# Binding Immunity Protein 50, One Side Chain at a Time

How does a small helical protein hold on to a surface that is both greasy and charged? That was the problem posed by this site on bacterial Immunity protein 50, where aromatic rings and isoleucines lay among lysines, acidic loop residues and exposed backbone. Covering nonpolar groups is generally favorable, but every polar group stripped of water needs a new partner.

The target sequence: MLNLDFFGNNFFLKKIYPEGIYNSIFIKDIMISLNGNSEFSFFIKQEPLFPVKKWGKWEEDFNALWVKTSSNVRFKGVLISNPDRLGFNKLDIYVEDFCQIFISQKENSHVNLSLFKNDRFIIQNVIPIFI

The starting minibinder, 94 residues long: SEARERLLSYLSQVKKADSKSLVDVSEEFIDAQKKGKLGNESDLMLEVLREMYKKAVAYQKTDPENADYYQRYAANAKLLIEKVEEQQEAERNQ

The two are predicted to dock like this:
């Protein structure tokens, strides 16, 4: 289950998923920058309870939401295991040694990010897509 | 083939599209792709997708009333471009 409380700008996702996001999350992009402009994005393949009307019908007009996040922070730590040219399958984000955000399809290609206490990734876009 | 003819037709339509007609052409293209009507002509598919992406990004700025549609079409085009390029790369490295 994705814990939205550890994202900034989370109100829209909480509104359309009032019962939470508990399955079908796929990592898309992870970009770590020494300049502090780091990004990651993921797909949510769970049907929203309260979708935007303009999105159309689930599984006809859209079947996932592409959530793009960014952060302008310096990390306490970054660990990358088994990098794969096709991307990463697992992302863990830690605050004070506790895993706060966990996204995984399988455990082969993994990124661990350690943040300082008050840092977080901010939701920038939520885009309806069909994949 | 029919799939190749459809792709050539879409390429022509996208190149000629203004901001309003780009929305209609993009919806038809995405629907055809969902229904499997576009085949496996990957180079031609990429030509169409790259033109769609370029115009959708440009029109987000010049037609703000439809910005959400352009963002959606740009996002879908980008994802499909990446998928087709990954498939081409995998075929070259087999």
């Amino acid at each position: 289950m994705l814990n939205l409380d550890f994202f900034g700008n989370n109100f829209f996702l909480k509104k359309i998923y009032p019962e939470g996001i508990y399955n079908s999350i796929f990592i898309k992009d992870i970009m770590i920058s020494l300049n502090g402009n780091s990004e990651f994005s993921f797909f949510i393949k769970q049907e929203p309870l309260f979708p935007v009307k303009k999105w159309g019908k689930w599984e006809e007009d859209f079947n996932a939401l592409w959530v793009k996040t960014s952060s302008n922070v310096r990390f306490k730590g970054v660990l990358i295991s088994n990098p794969d040219r096709l991307g990463f399958n697992k992302l863990d984000i830690y605050v004070e040694d506790f895993c706060q955000i966990f996204i995984s399809q399988k455990e082969n290609s993994h990124v661990n990010l350690s943040l300082f206490k008050n840092d977080r990734f901010i939701i920038q876009n939520v885009i309806p897509i069909f994949i | 083939s029919e799939a190749r003819e459809r792709l050539l037709s879409y390429l022509s339509q996208v190149k000629k599209a203004d901001s309003k007609s780009l929305v209609d052409v993009s919806e038809e293209f995405i629907d055809a792709q969902k229904k499997g009507k576009l085949g496996n002509e990957s180079d031609l598919m990429l030509e169409v997708l790259r033109e769609m992406y370029k115009k959708a990004v440009a029109y987000q700025k010049t037609d703000p009333e439809n910005a959400d549609y352009y963002q959606r079409y740009a996002a879908n085009a980008k994802l499909l471009i990446e998928k087709v390029e990954e498939q081409q790369e995998a075929e070259r490295n087999q």

All structures and binding changes here were computed, not measured, and reflect how a predictive model judged each variant's interface. Each mutant was made from the best design up to that point, the working design, and compared with it.

## Arginine in place of Leu79

The mutant with arginine in place of Leu79 was predicted to bind far less avidly than the starting design. Leu79, on binder helix 4, had nestled against the target's Lys28, Phe43, Trp66 and Ile129, whereas the mutant could not be placed reliably. A positive charge was probably unwelcome in a largely nonpolar patch bordered by a lysine.

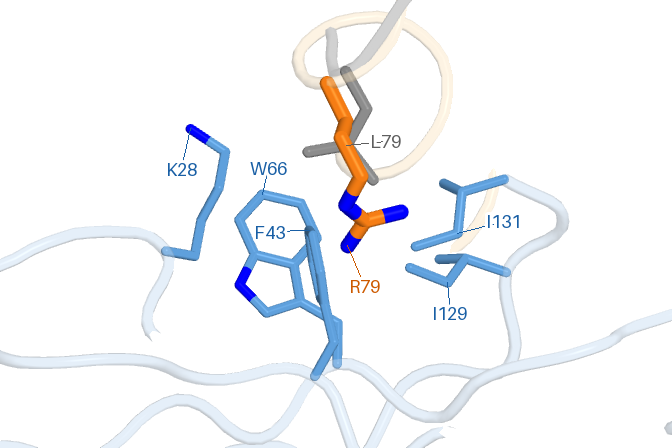
Arginine (orange) in place of Leu79 (gray), overlaid on the earlier pose, with target Lys28, Phe43, Trp66 and Ile129 in blue. In every panel, a dashed line is a polar contact in that particular model; some don't hold up in repeat predictions, and the text doesn't count them.

## Tryptophan in place of Arg72

The binder with tryptophan in place of Arg72 was expected to bind much less avidly. From helix 4, the arginine had hydrogen-bonded to the backbone of target Trp55 and Asp61 while lying against Trp55 and Pro128. No convincing complex emerged with tryptophan, whose rigid ring presumably could not reproduce those bonds.

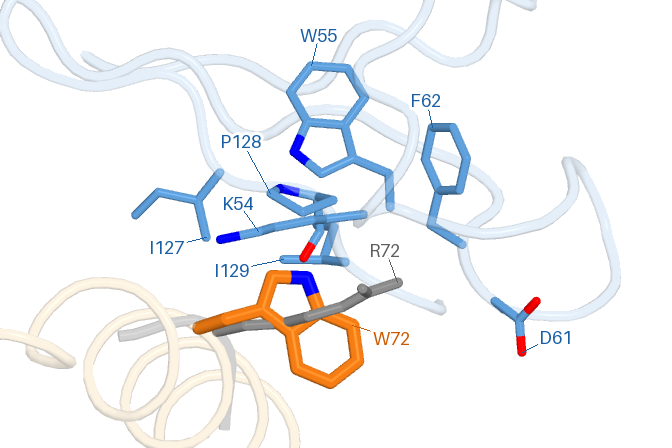
Tryptophan in place of Arg72, overlaid near target Trp55, Asp61 and Pro128.

## Tryptophan in place of Asn76

Tryptophan in place of Asn76 seemed to leave the computed affinity far lower. This helix 4 asparagine had touched target Ile129 and hydrogen-bonded to the backbone of Phe130. The mutant's position was uncertain, but a bulky ring plausibly did not fit where a small amide had approached the target's main chain.

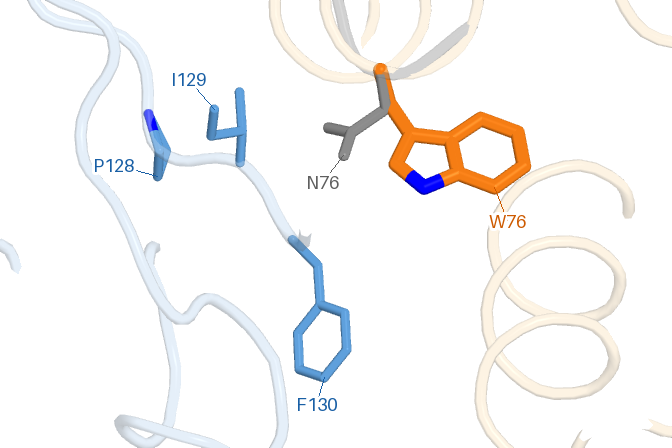
Tryptophan in place of Asn76, overlaid near target Pro128, Ile129 and Phe130.

## Arginine in place of Gln71

In the prediction, arginine in place of Gln71 made binding much weaker. Gln71, also on helix 4, had rested on target Ile127, and the mutant had no dependable binding arrangement. Arginine's large charged head may have been hard to accommodate, though the old contact alone did not explain so large a loss.

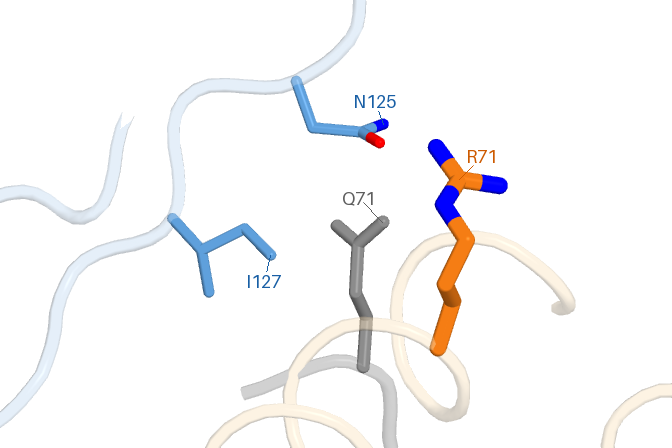
Arginine in place of Gln71, overlaid near target Asn125 and Ile127.

## Histidine in place of Arg72

Modelled binding with histidine in place of Arg72 was far worse than that of the working design, and no trustworthy complex was found. Histidine can donate hydrogen bonds, but it is shorter than arginine and mostly neutral. It probably could not span the backbone groups of target Trp55 and Asp61.

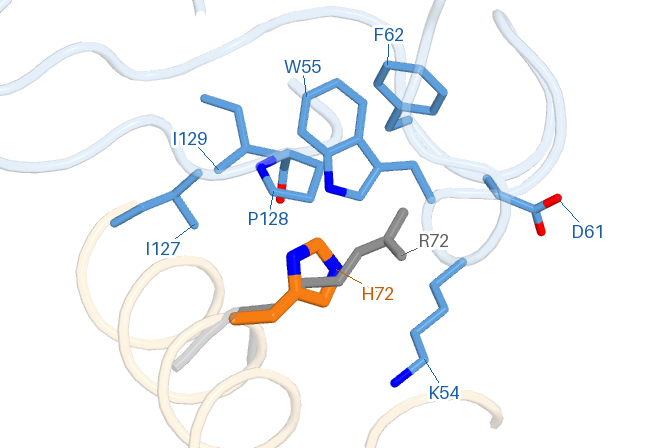
Histidine in place of Arg72, overlaid near target Trp55, Asp61 and Pro128.

## Asparagine in place of Lys34

The mutant with asparagine in place of Lys34 was predicted to bind far less avidly. From binder helix 2, the lysine had hydrogen-bonded to the backbone of target Glu60 and leaned on Phe130. Asparagine's contacts could not be established, but it likely lacked the reach to do both jobs.

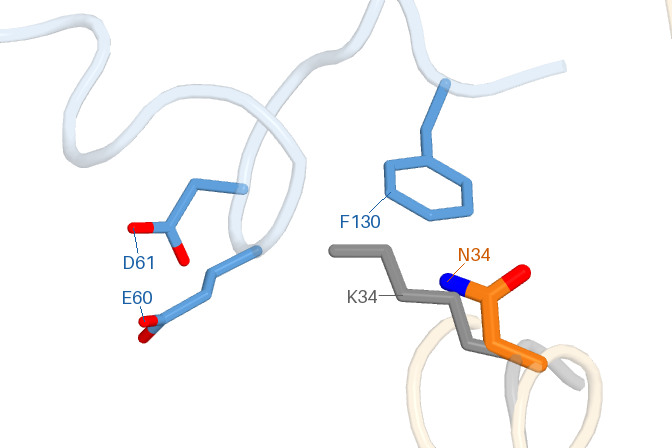
Asparagine in place of Lys34, overlaid near target Glu60, Asp61 and Phe130.

## Threonine in place of Val25

The binder with threonine in place of Val25 was expected to bind more avidly, and it became the working design. The mutation exchanged a methyl group for a hydroxyl on helix 2. Neither side chain made lasting contact with the target, so the contacts did not explain the gain.

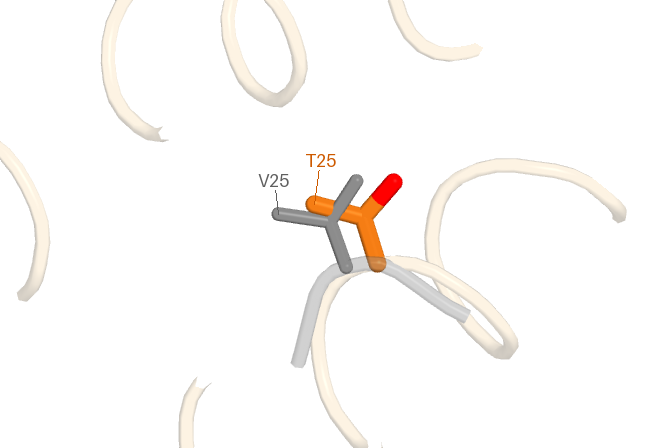
Threonine in place of Val25, with no target residue near enough to draw.

## Valine in place of Leu79

Valine in place of Leu79 appeared to leave the predicted affinity much lower than that of the new working design, with no clear placement on the target. Valine is still nonpolar, but one carbon shorter. Greasiness alone was apparently not enough, and reaching target Phe43, Trp66 and Ile129 may have required leucine's length.

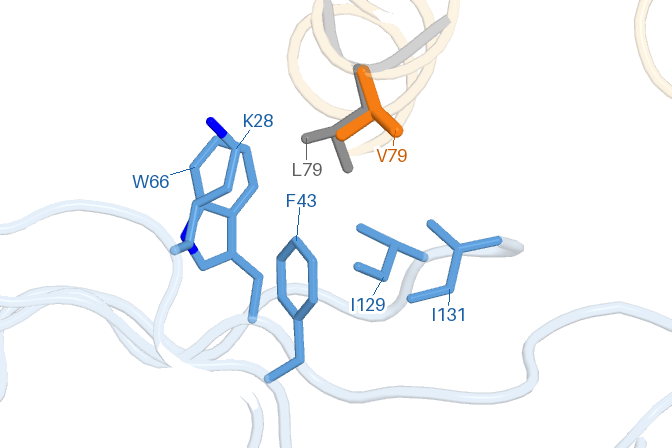
Valine in place of Leu79, overlaid near target Phe43, Trp66 and Ile129.

## Proline in place of Arg72

As modelled, proline in place of Arg72 made binding far weaker. In the working design, the arginine hydrogen-bonded to the backbone of target Lys54, Trp55 and Asp61. The mutant's contacts were unresolved, but proline has no donor to offer and may also have distorted helix 4.

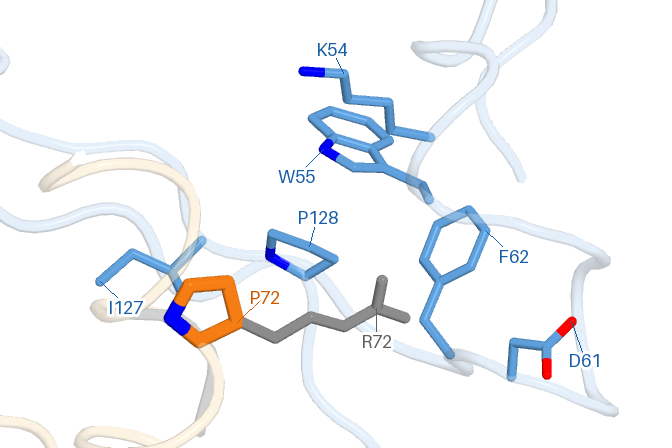
Proline in place of Arg72, overlaid near target Lys54, Trp55 and Asp61.

## Glutamine in place of Arg72

Predicted binding with glutamine in place of Arg72 was much worse, again without a credible complex. Glutamine suits helices and donates hydrogen bonds, yet it too failed to substitute. Taken together, the replacements suggested that this part of the target favored arginine's combination of length, charge and hydrogen-bond donors.

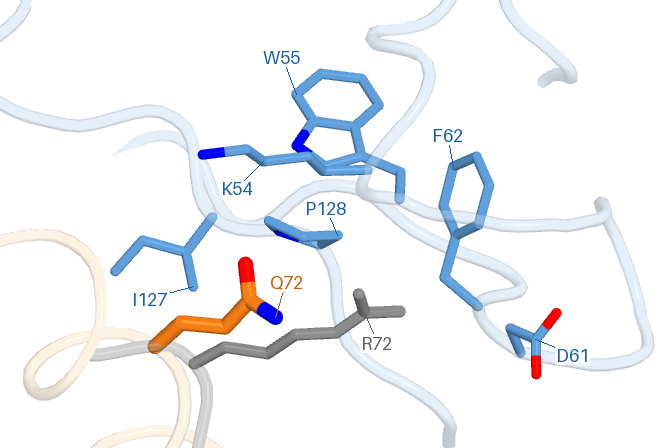
Glutamine in place of Arg72, overlaid near target Trp55, Asp61 and Pro128.

## Lysine in place of Leu79

The mutant with lysine in place of Leu79 was expected to bind far less avidly, and it found no definite seat on the target. Lysine had the length that valine lacked but, like arginine, would have brought charge toward target Phe43, Trp66 and Lys28. The position seemed to need both sufficient size and a nonpolar tip.

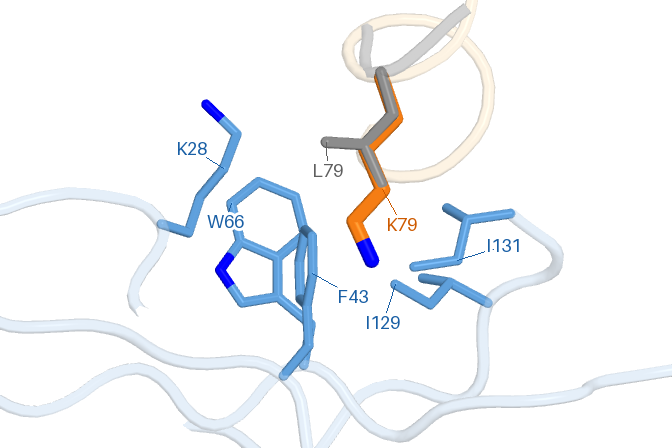
Lysine in place of Leu79, overlaid near target Lys28, Phe43 and Trp66.

## Leucine in place of Ala75

The binder with leucine in place of Ala75 was predicted to bind much less avidly. Alanine's methyl group had sat against target Trp66 and Ile127, while leucine gave no reliable arrangement. The extra bulk probably propped helix 4 away from the target's strands.

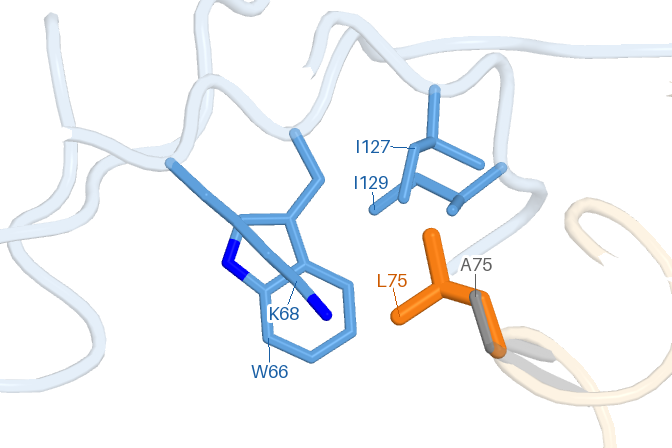
Leucine in place of Ala75, overlaid near target Trp66, Ile127 and Ile129.

## Glutamate in place of Lys34

Glutamate in place of Lys34 seemed to leave the modelled affinity far lower, and the complex was poorly defined. A negative charge near target Glu60 and Asp61 may have been repelled. Since neutral asparagine had also fared badly, losing lysine's backbone bond and its contact with target Phe130 could have been enough.

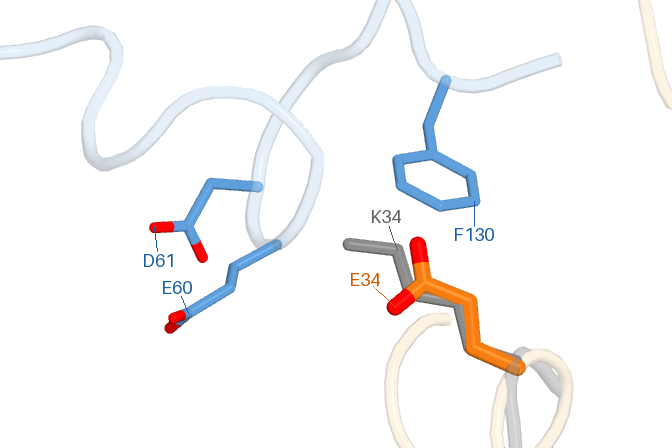
Glutamate in place of Lys34, overlaid near target Glu60, Asp61 and Phe130.

## Arginine in place of Asp31

In the prediction, arginine in place of Asp31 made binding much stronger, and the mutation was carried forward with Thr25. The aspartate on helix 2 had lacked a steady partner, whereas arginine formed a salt bridge with target Asp61. Reversing the charge beside this acidic loop probably drove the gain.

The neighbors adjusted too. Binder Ile30 now lay against target Phe130, and binder Lys34 moved its hydrogen bond from the backbone of target Glu60 to that of Ile131. Binder Glu27, however, ended up close to the like charge of target Asp61.

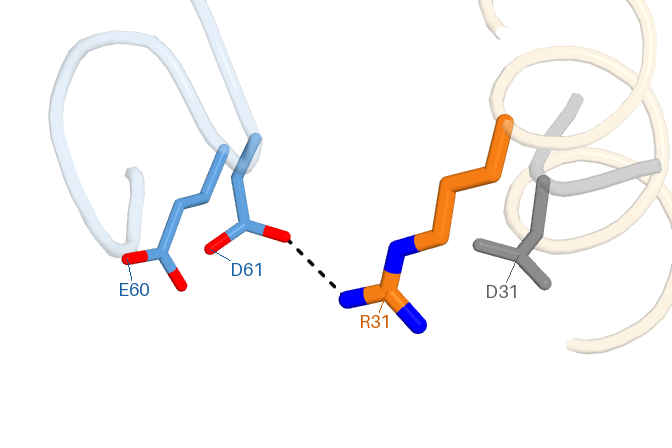
Arginine in place of Asp31, with target Glu60 and Asp61.

## Leucine in place of Ile30

Computed binding with leucine in place of Ile30 was about on par with that of the working design, so isoleucine stayed. Leucine lost this helix 2 position's contact with target Phe130. Binder Lys34 left target Ile131 for the Glu60 backbone, binder Asn76 gained a hydrogen bond to the backbone of target Pro128, and binder Glu27 no longer sat near target Asp61. These gains and losses may have cancelled.

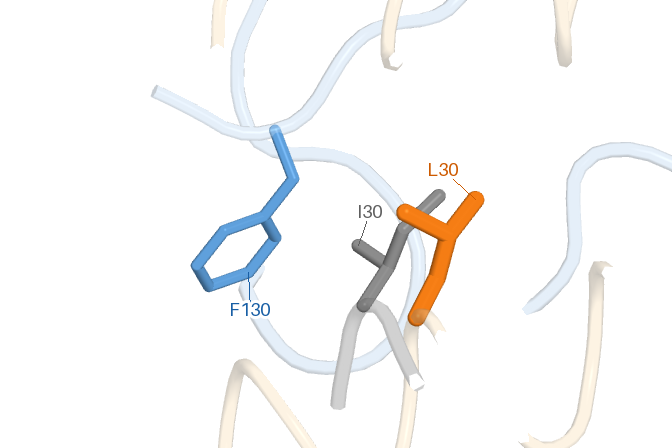
Leucine in place of Ile30, with target Phe130.

## Arginine in place of Glu27

The mutant with arginine in place of Glu27 was predicted to bind more avidly, and it became the working design. Glutamate had held a negative charge on helix 2 close to target Asp61, and arginine formed a salt bridge with that same residue. Turning repulsion into attraction was the likely benefit.

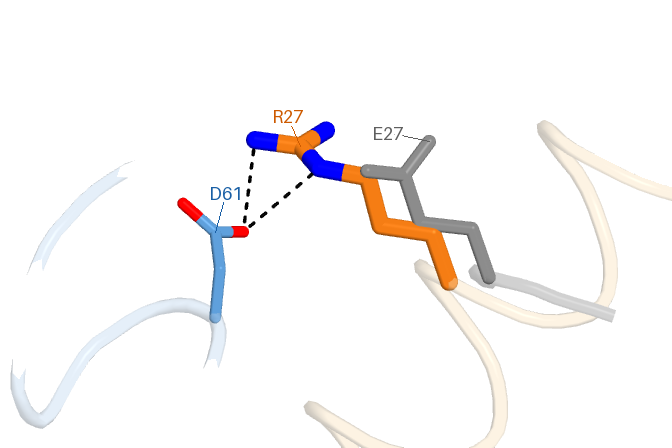
Arginine in place of Glu27, with target Asp61.

## Lysine in place of Gln71

The binder with lysine in place of Gln71 was expected to bind about as avidly as the working design, and glutamine was retained. Gln71 had hydrogen-bonded to target Asn125 and touched Ile127, while lysine kept no regular contact. The salt bridge from binder Asp68 to target Lys54 also disappeared, as did the packing of binder Asn76 against target Phe130.

The contacts did not explain this tolerance. It hinted that arginine's earlier failure here reflected its particular shape, or the different design it was tried in, more than the loss of glutamine.

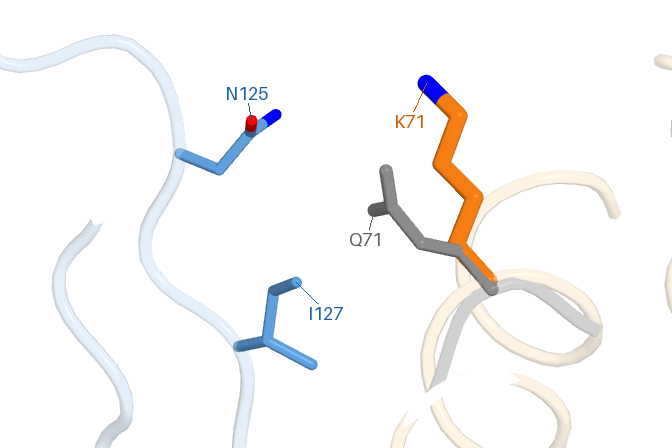
Lysine in place of Gln71, with target Asn125 and Ile127.

## What this target wanted from a binder

The best design overall carried threonine in place of Val25 and arginines in place of Glu27 and Asp31. Its complex was modelled with confidence, and its predicted binding was far better than that of the starting design.

The final sequence: SEARERLLSYLSQVKKADSKSLVDTSREFIRAQKKGKLGNESDLMLEVLREMYKKAVAYQKTDPENADYYQRYAANAKLLIEKVEEQQEAERNQ

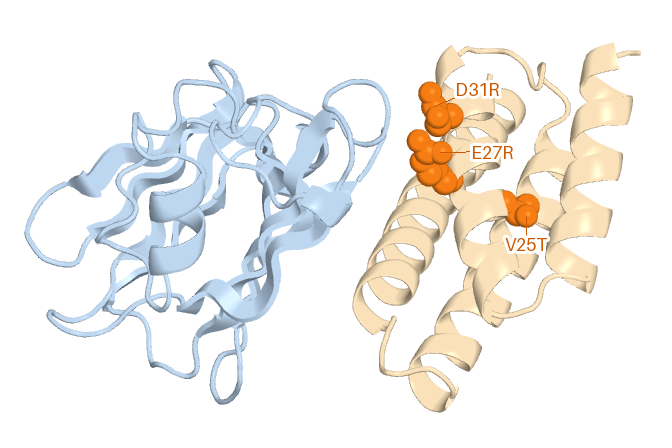
The whole final complex, with the target pale blue, the binder pale orange, and binder Thr25, Arg27 and Arg31 as orange spheres.

On helix 4, the predictions favored a closely fitted core: leucine at 79 for the patch around target Phe43 and Trp66, a small alanine at 75, and a compact asparagine at 76 and an arginine at 72 to bond with the target's backbone. At the edges, binder Asp68 and Glu82 paired with target Lys54 and Lys28, respectively, although neither was mutated.

On helix 2, they favored long, positive side chains. In the final complex, binder Arg27 held the salt bridge to target Asp61, binder Arg31 now bonded to the backbone of target Glu60, and binder Lys34 engaged target Phe130 and Ile131. Threonine was preferred at 25 for no evident reason, while leucine at 30 and, on helix 4, lysine at 71 were tolerated.

The predictions argued against acidic residues facing the target's acidic loop, a short side chain at 34, bulk at 75 or 76, charge or a shorter side chain at 79, arginine at 71, and every replacement tried for Arg72.